Q: The target is the UPF0145 protein YbjQ from Salmonella enteritidis PT4: MQFSTTPTLEGQSIVEYCGVVTGEAILGANIFRDFFAGIRDIVGGRSGAYEKELRKAREIAFQELGEQAKALGADAVVGIDIDYETVGKDGSMLMVSVSGTAVKTRR

The starting design is a 67-residue minibinder: MSKEEMIAAFRKNGIPVSEELVNRILNVVSPEYLSGLLEAAEISEKPRTKIKIIRHLRKIVAEVEAQ

Co-folded model of the target and the binder:
Amino acid sequence: MQFSTTPTLEGQSIVEYCGVVTGEAILGANIFRDFFAGIRDIVGGRSGAYEKELRKAREIAFQELGEQAKALGADAVVGIDIDYETVGKDGSMLMVSVSGTAVKTRR
Amino acid sequence: MSKEEMIAAFRKNGIPVSEELVNRILNVVSPEYLSGLLEAAEISEKPRTKIKIIRHLRKIVAEVEAQ
């Protein structure tokens, strides 16, 4: 499954619009407790761990997006938007949300 | 949040669960994480955000049921 934030794909023609597809991943409160507490003493390793968890969440959301697109018979998802939103009590959880248009292409 | 409260919260969001199913879910995710999701669904003011959280909850339930 090919993903793009652009509405078109270089070297490919869109021949069918299959529908809108979405994906979500929600990170638990324990991961972001220190993030909002402003702890900055030794941040290199901890900062890297939080960044890794954000990338994993984004990957999960995109995997869901791709599964929906595949179920529609699409070749690619275009016009992708990525949104990050704090949810839960006192913003204790982070939701990664992706959306796009599933399309069939021809080279 | 107690297990009984979790069951009620799931049902309020249109997700029918039994106590046994909630026990199985808690073998896969922490009580803190599950409570956090259920609370987030309850308190979120934006309909789009609430729907996304509920969709995520339904996916967790479906994954556990398929085991």
């Amino acid at each position: 499954m090919q993903f793009s934030t652009t509405p078109t794909l270089e070297g490919q023609s869109i021949v069918e619009y299959c529908g809108v597809v979405t994906g979500e991943a929600i990170l638990g409160a324990n991961i972001f407790r220190d993030f909002f507490a402003g702890i900055r003493d030794i941040v290199g390793g901890r900062s890297g761990a939080y960044e890794k968890e954000l990338r994993k969440a984004r990957e999960i959301a995109f995997q869901e997006l791709g599964e929906q697109a595949k179920a529609l018979g699409a070749d690619a998802v275009v016009g992708i938007d990525i949104d990050y939103e704090t949810v839960g009590k006192d913003g204790s959880m982070l939701m990664v949300s992706v959306s796009g248009t599933a399309v069939k292409t021809r080279r | 949040m107690s297990k009984e409260e979790m069951i009620a919260a799931f049902r309020k969001n249109g997700i029918p669960v039994s106590e046994e199913l909630v026990n199985r879910i808690l073998n896969v995710v922490s009580p803190e994480y599950l409570s956090g999701l259920l609370e987030a669904a309850e308190i979120s003011e934006k309909p789009r955000t609430k729907i996304k959280i509920i969709r995520h909850l339904r996916k967790i339930v479906a994954e556990v049921e398929a085991q």

How does it sit on the target?

A: Every structure here is predicted, and each binding outcome is inferred from those models rather than measured. The binder uses its third and fourth helices. On helix 3, Tyr33 hydrogen-bonds to the backbone of target Ile26, Leu37 rests on target Ile26 and Met93, and Ala40 meets target Val87. On helix 4, Thr49 and Lys52 hydrogen-bond to target Glu85 and Ser97, respectively, while Arg55 and Lys59 form salt bridges with target Glu24 and Glu64.

Q: Could the binder mutations His56Tyr, Lys59Arg and Glu63Tyr weaken the interaction?

A: Unlikely; they are predicted to strengthen it, and this variant becomes the working design. All three lie on helix 4. His56 touched only target Ile26, whereas the larger Tyr56 also covers Glu24 and Ala25. Arg59 keeps the bridge to target Glu64 and adds one to Glu24. Position 63 makes no lasting contact, so the other two plausibly matter more, though neither is isolated.

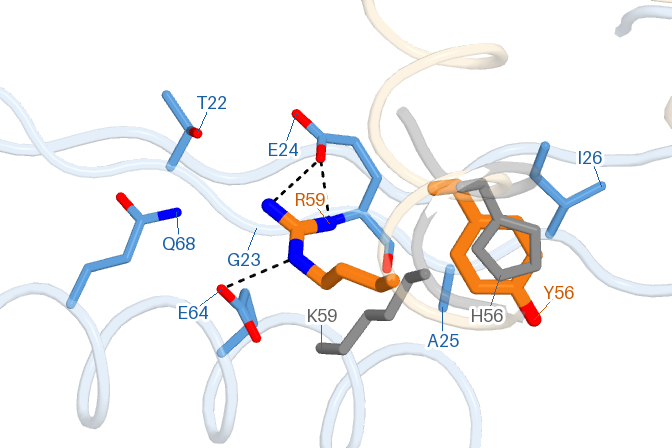
Lys59Arg and His56Tyr, with old side chains gray, new ones orange, and target residues including Glu24, Ile26 and Glu64 blue. Throughout, dashed lines are the polar contacts of just the one model drawn; the discussion ignores those that don't recur across predictions.

Q: After Val29Glu, Glu42Asp and Lys52Arg, how well does it bind?

A: Probably about as well as before, by the prediction, so the working design stays. Arg52 trades lysine's hydrogen bond to target Ser97 for a salt bridge with Asp83. Glu29, in a binder loop, picks up target Phe35, while position 42 on helix 3 stays clear. New contacts need not bring a net gain.

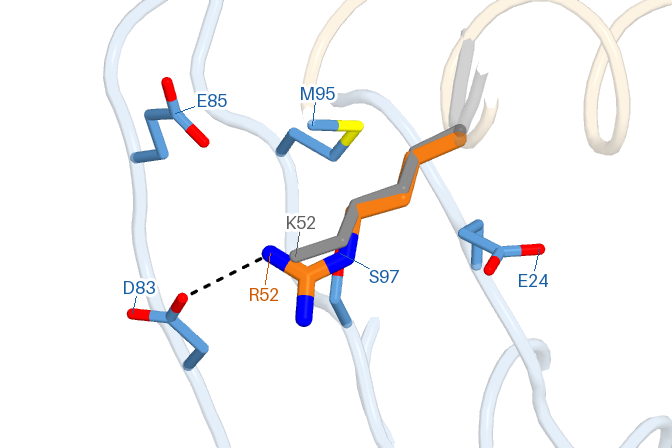
Lys52Arg beside target Glu24, Asp83, Glu85, Met95 and Ser97.

Q: Should I expect Lys52Arg, Tyr56His and Arg59Lys to boost binding?

A: No, expect a decline. The variant has no reliable placement, so its contacts cannot be read. It undoes two adopted mutations, suggesting that tyrosine's coverage of the target strand, arginine's reach to two target glutamates, or both, matter.

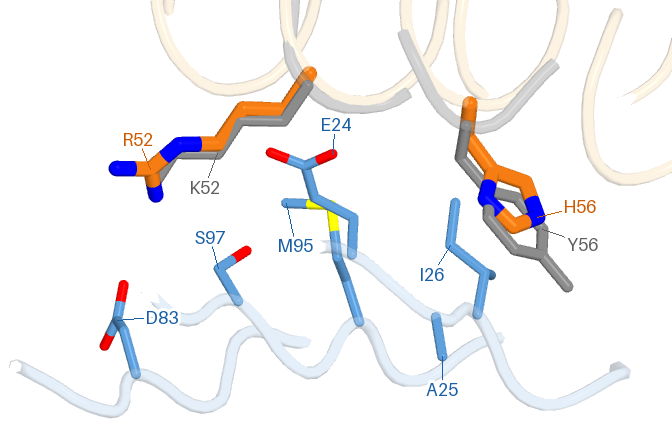
Lys52Arg and Tyr56His with target Glu24, Ile26, Asp83 and Met95.

Q: Could Ile7Val, Glu42Asp, Ile43Lys and Tyr56Phe weaken the interaction?

A: Yes, weaker binding is predicted. Phe56 keeps tyrosine's contacts and adds target Phe32 and Phe36, but Lys43 on helix 3 loses isoleucine's hold on target Gly88 and Lys89. A positive charge near that target lysine may be unfavorable. Binder positions 7 and 42 remain off the interface.

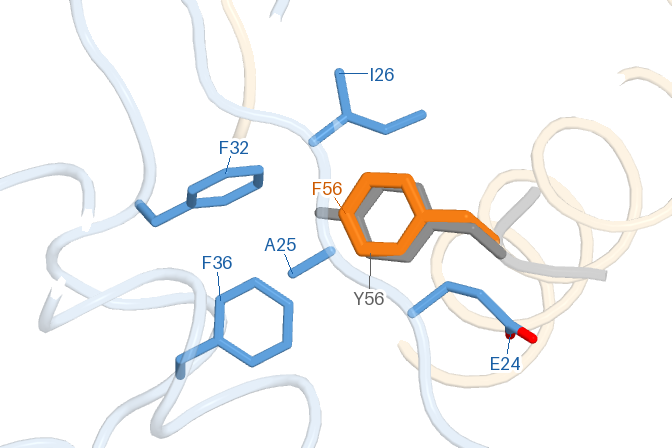
Tyr56Phe among target Glu24, Ala25, Ile26, Phe32 and Phe36.

Q: How well does the binder hold on after Glu32Phe alone?

A: Less well than before, the model suggests. Neither side chain at this helix 3 position touches the target consistently. Binder Lys52 slips off target Glu24, but the contacts offer no clear explanation.

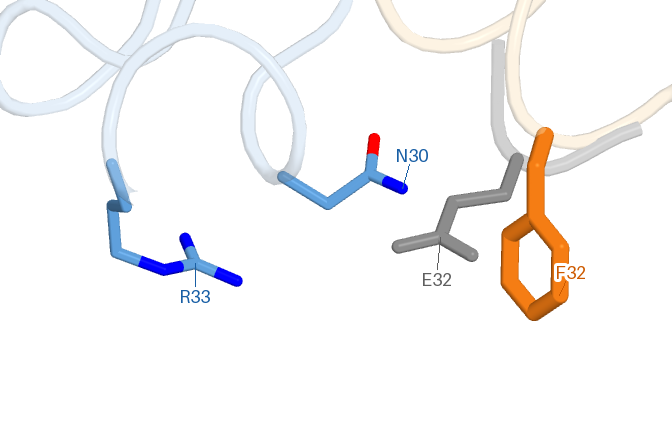
Glu32Phe with target Asn30 and Arg33.

Q: Should I expect a boost from Glu32Phe, Thr49Trp and Arg59His?

A: No, expect a steep decline, with no dependable binding arrangement. Bulky tryptophan may not fit where Thr49 hydrogen-bonded to target Glu85, and the shorter, mostly neutral histidine is unlikely to replace Arg59's salt bridges. Glu32Phe is also unfavorable alone.

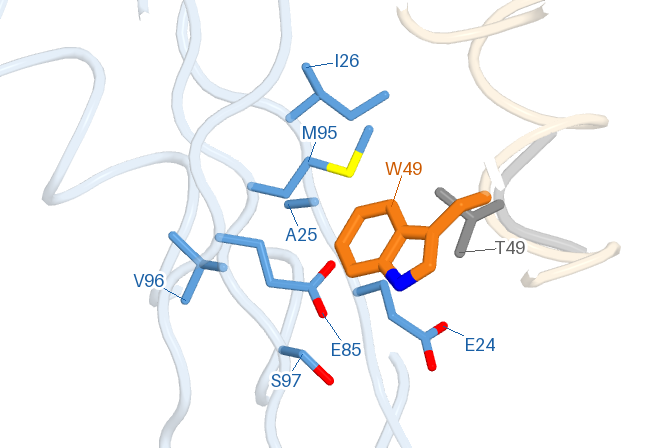
Thr49Trp with target Glu85, Met95 and Ser97, the old binder laid onto the new pose.

Q: Could Arg11Lys, Ser44Ala, Glu45Lys and Tyr56Phe weaken the interaction?

A: Unlikely; predicted binding stays similar, and the working design is unchanged. The first three lie away from the interface. Phe56 covers target Glu24, Ala25 and Ile26 just as tyrosine does, suggesting that the ring matters more than its hydroxyl.

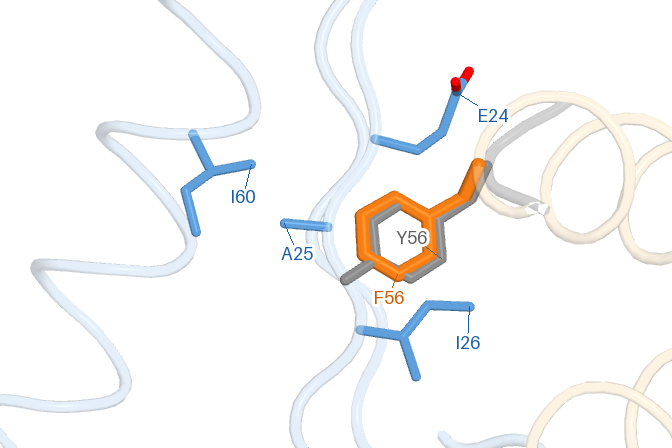
Tyr56Phe with target Glu24, Ala25, Ile26 and Ile60.

Q: After Ile43Pro, Tyr56His and Arg59Tyr, how well does it bind?

A: Probably far less well; the prediction finds no convincing placement. Proline may distort helix 3 where Ile43 met the target loop, histidine offers a smaller ring, and Tyr59 lacks the charge to pair with target Glu24 and Glu64. Any of these could contribute.

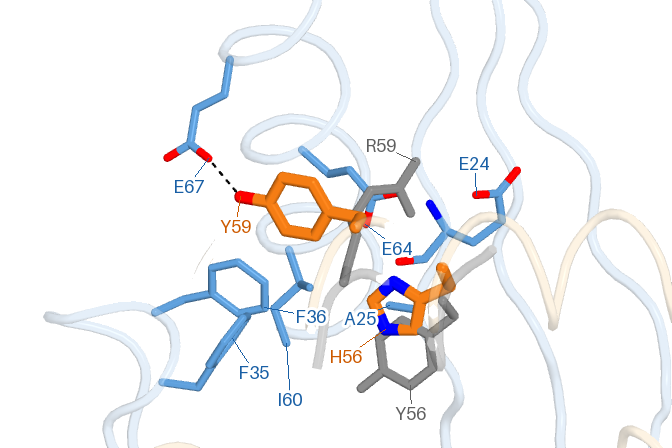
Arg59Tyr and Tyr56His with target Glu24, Ala25, Ile60 and Glu64.

Q: Should I expect Val29Glu, Glu39Asp, Ile43Glu and Ala62Arg to boost binding?

A: Yes, a boost is predicted, and all four enter the working design. On helix 4, Arg62 reaches target Glu64 with a salt bridge where alanine had no contact, and binder Arg59 gains a hydrogen bond to the backbone of target Ile60. That may outweigh Glu43 only grazing target Gly88 and Lys89. Binder Glu29 and Asp39 have no regular partners.

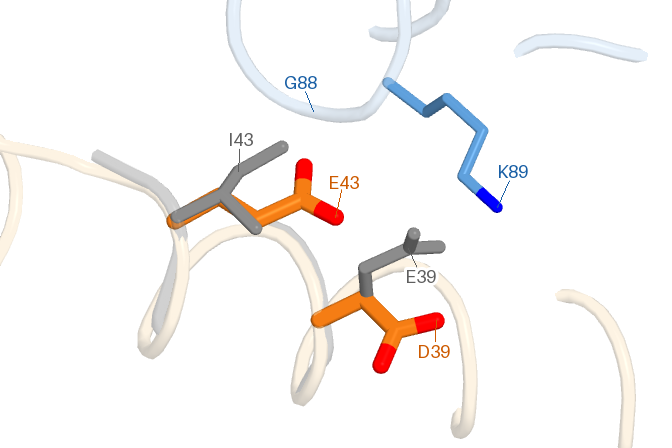
Ile43Glu and Glu39Asp with target Gly88 and Lys89.

Q: Could Arg11Lys, Val28Glu and Lys52Arg weaken the interaction?

A: Yes, they are expected to. Glu28 on helix 2 newly touches target Phe32 and Phe35, Arg52 adds bridges to target Asp83 and Glu85, and Lys11 stays uninvolved. However, binder Tyr33 loses target Met93. That loss, or placing a charge against aromatic rings, might cancel the gains.

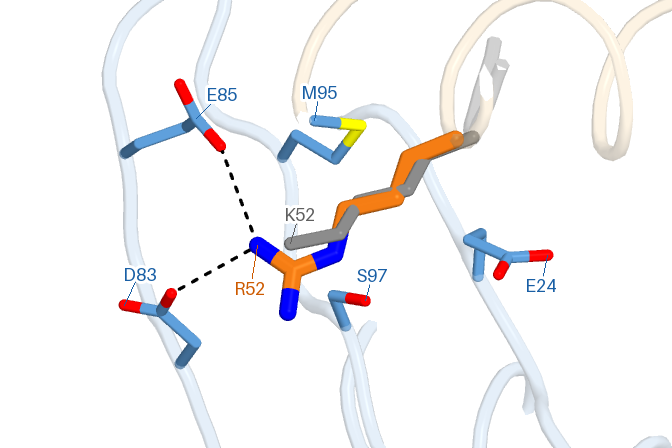
Lys52Arg among target Glu24, Asp83, Glu85, Met95 and Ser97.

Q: How well does it bind after Lys52Tyr, Ile53Met and Arg55Tyr?

A: Far less well, by the prediction, and with no trustworthy pose. Helix 4 loses two positive charges facing acidic target strands, including Arg55's bridge to target Glu24. Methionine may also fit poorly where Ile53 nestled against target Ile26, Val87 and Met95.

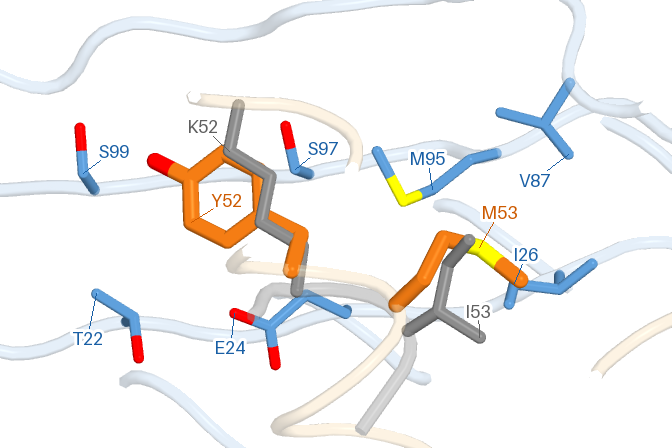
Lys52Tyr and Ile53Met with target Glu24, Ile26, Val87 and Met95.

Q: Should I expect Ile7Val, Ser44Ala and Lys52Arg to boost binding?

A: Yes, the model favors them, and this becomes the working design. Arg52 retains lysine's packing against target Glu24, Met95 and Ser97, while its broad charged group bridges target Asp83 and Glu85. Binder Arg48 also pairs with that aspartate. Val7 on helix 1 and Ala44 in a loop make no lasting contact. Earlier variants containing Lys52Arg did not improve, so any benefit seems to depend on its company.

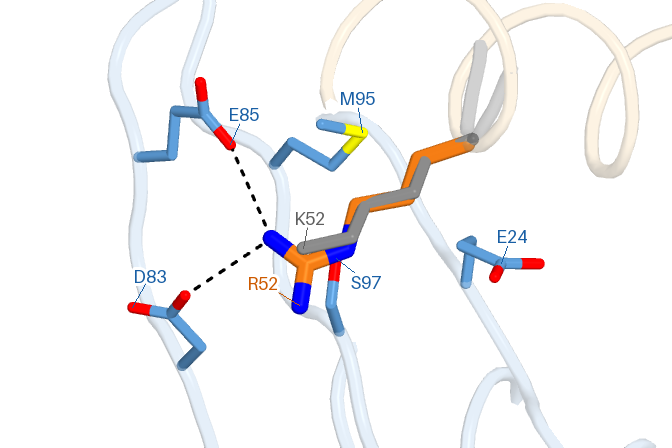
Lys52Arg with target Asp83, Glu85, Met95 and Ser97.

Q: Could Pro31Ala, Asp39Glu and Tyr56His weaken the interaction?

A: Yes, a large loss is predicted. His56 keeps target Ala25 and Ile26 but lets go of Glu24. Nearby, binder Arg52 loses its bridge to target Glu85, and binder Ile53 loses target Met95. The smaller ring may unsettle helix 4, though the two helix 3 mutations could act without touching the target.

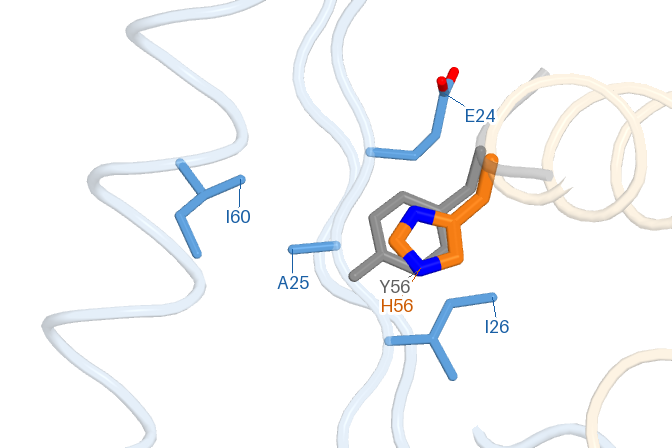
Tyr56His beside target Glu24, Ala25, Ile26 and Ile60.

Q: After Glu43Thr, Ile53Leu, Tyr56Gln and Arg62Lys, how well does it bind?

A: Probably much less well, and the modelled placement is too uncertain to interpret. Glu43 had hydrogen-bonded to the backbone of target Lys89, Ile53 and Tyr56 had covered target Ile26, and Arg62 had paired with target Glu64. Losing the ring is a plausible cause, but all these sites change together.

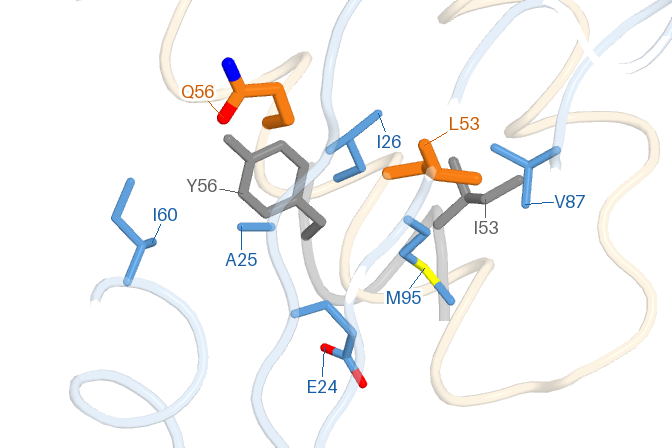
Ile53Leu and Tyr56Gln with target Ala25, Ile26, Val87 and Met95.

Q: Should I expect Val28Glu alone to boost binding?

A: Yes, expect a boost; it joins the working design. Valine had no stable contact, whereas Glu28 lies against target Ile31 and forms a salt bridge with target Arg33. Neighboring binder Glu29 engages target Ala29 and Asn30. In the earlier combination, Glu28 met phenylalanines instead, so finding a positive partner may make the difference.

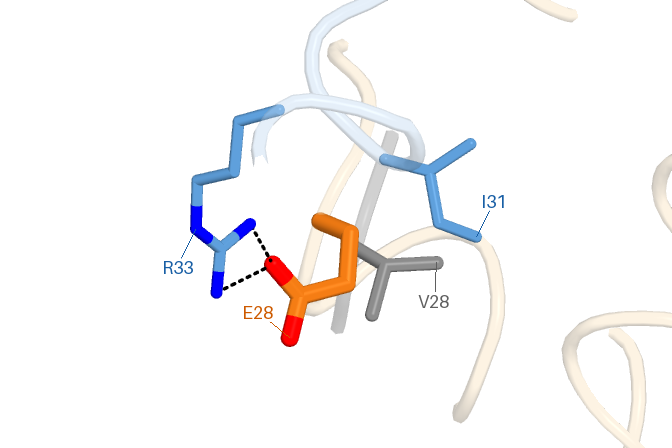
Val28Glu with target Ile31 and Arg33.

Q: Could Glu29Val, Arg52Lys and Tyr56His weaken the interaction?

A: Yes, predicted binding falls sharply. Valine cannot make Glu29's side-chain hydrogen bonds to the backbone of target Asn30 and Ile31, and binder Glu28 loses its partners too. Lys52 bridges target Asp83 but not Glu85. His56 stays on the strand but loses target Phe32. New polar contacts from binder His56 and Arg59 apparently do not compensate.

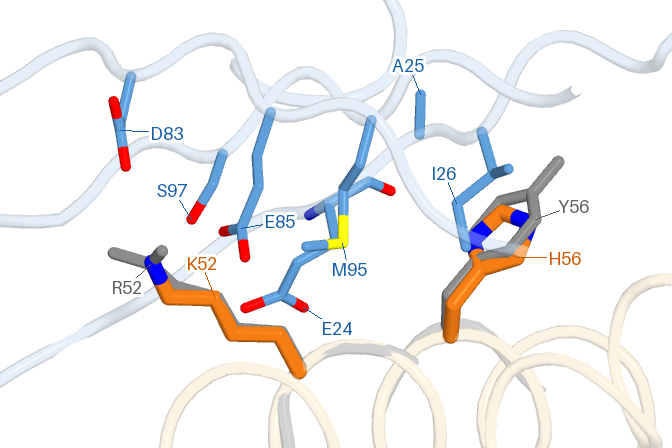
Arg52Lys and Tyr56His with target Glu24, Ile26, Asp83 and Glu85.

Q: How well does it bind after Glu28Val, Glu29Ile and Glu43Ile?

A: Probably less well, though this prediction is uncertain. Ile43 regains target Gly88 and Lys89, and Val28 meets target Phe35, which Ile29 only brushes. These nonpolar contacts may not repay the lost bridge to target Arg33 and the hydrogen bonds to the target loop.

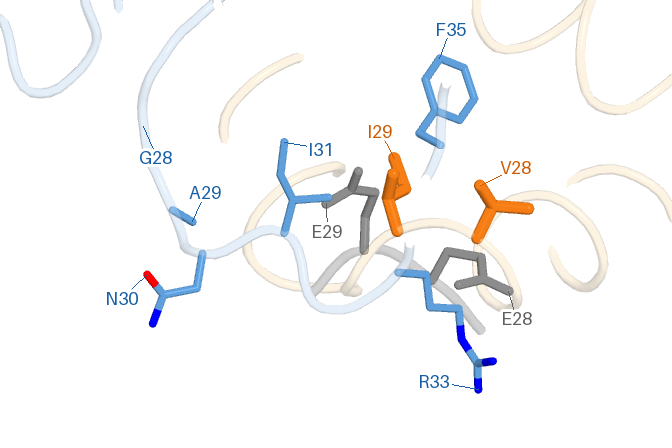
Glu29Ile and Glu28Val with target Asn30, Ile31, Arg33 and Phe35.

Q: Should I expect Glu43Thr, Arg52Lys, Arg59Lys and Arg62Lys to boost binding?

A: No, expect a large decline. Position 43 remains marginal. Lys52 keeps target Asp83 but loses Glu85, Lys59 keeps target Glu64 but loses Phe32, and Lys62 disengages. Binder Glu28 also loses its contacts. Lysine preserves the charge, so arginine's reach and broader hydrogen bonding seem to count.

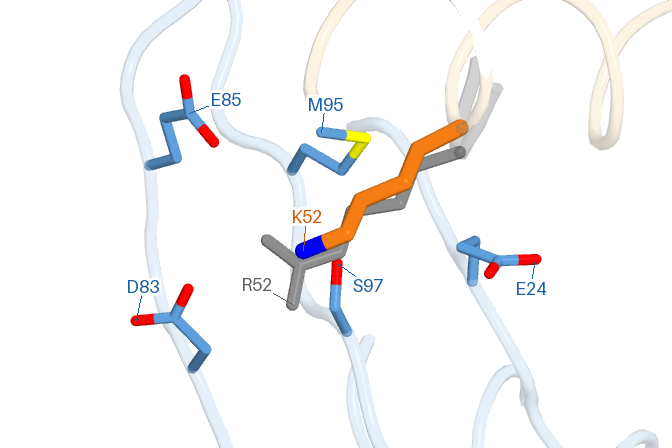
Arg52Lys beside target Glu24, Asp83, Glu85, Met95 and Ser97.

Q: Which design comes out best overall?

A: The working design reached with Val28Glu alone. It also carries Ile7Val, Val29Glu, Glu39Asp, Ile43Glu, Ser44Ala, Lys52Arg, His56Tyr, Lys59Arg, Ala62Arg and Glu63Tyr. It is predicted to bind far better than the start, with moderate confidence in its interface.

Its sequence is: MSKEEMVAAFRKNGIPVSEELVNRILNEESPEYLSGLLDAAEEAEKPRTKIRIIRYLRRIVRYVEAQ

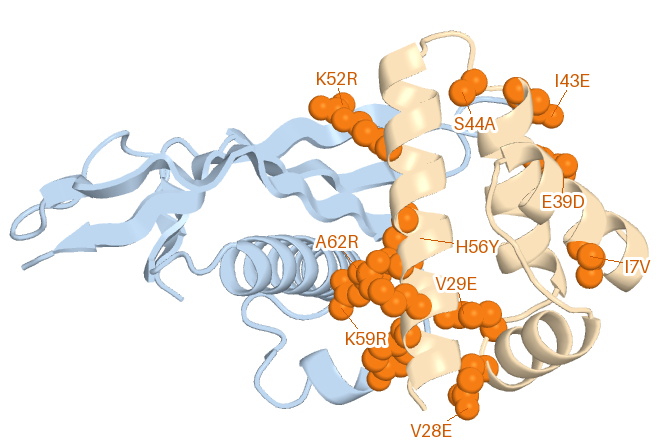
The whole final complex, with the target pale blue, the binder pale orange and side chains that differ from the start as orange spheres.

Q: What does this target want from a binder?

A: The predictions favor a nonpolar center flanked by matched charges. Binder Tyr33, Leu37, Ala40 and Ile53 cover the patch formed by target Ile26, Val87, Met93 and Met95. Position 56 suits tyrosine, or perhaps phenylalanine, over target Glu24 to Ile26, and joins binder Ile60 and Tyr63 around target Phe32.

Along helix 4, they favor arginines: 52 for target Asp83 and Glu85, 55 for target Glu24, and 59 and 62 for target Glu64. Binder Thr49 supplies a compact hydrogen-bonding partner for target Glu85. Glutamates at binder positions 28 and 29 suit target Arg33 and the loop backbone before it.

They argue against histidine or glutamine at 56, lysines or aromatics in place of those arginines, phenylalanine at 32, tryptophan at 49 and proline at 43. Most of these warnings come from combined mutations, so the blame on any single one remains an inference.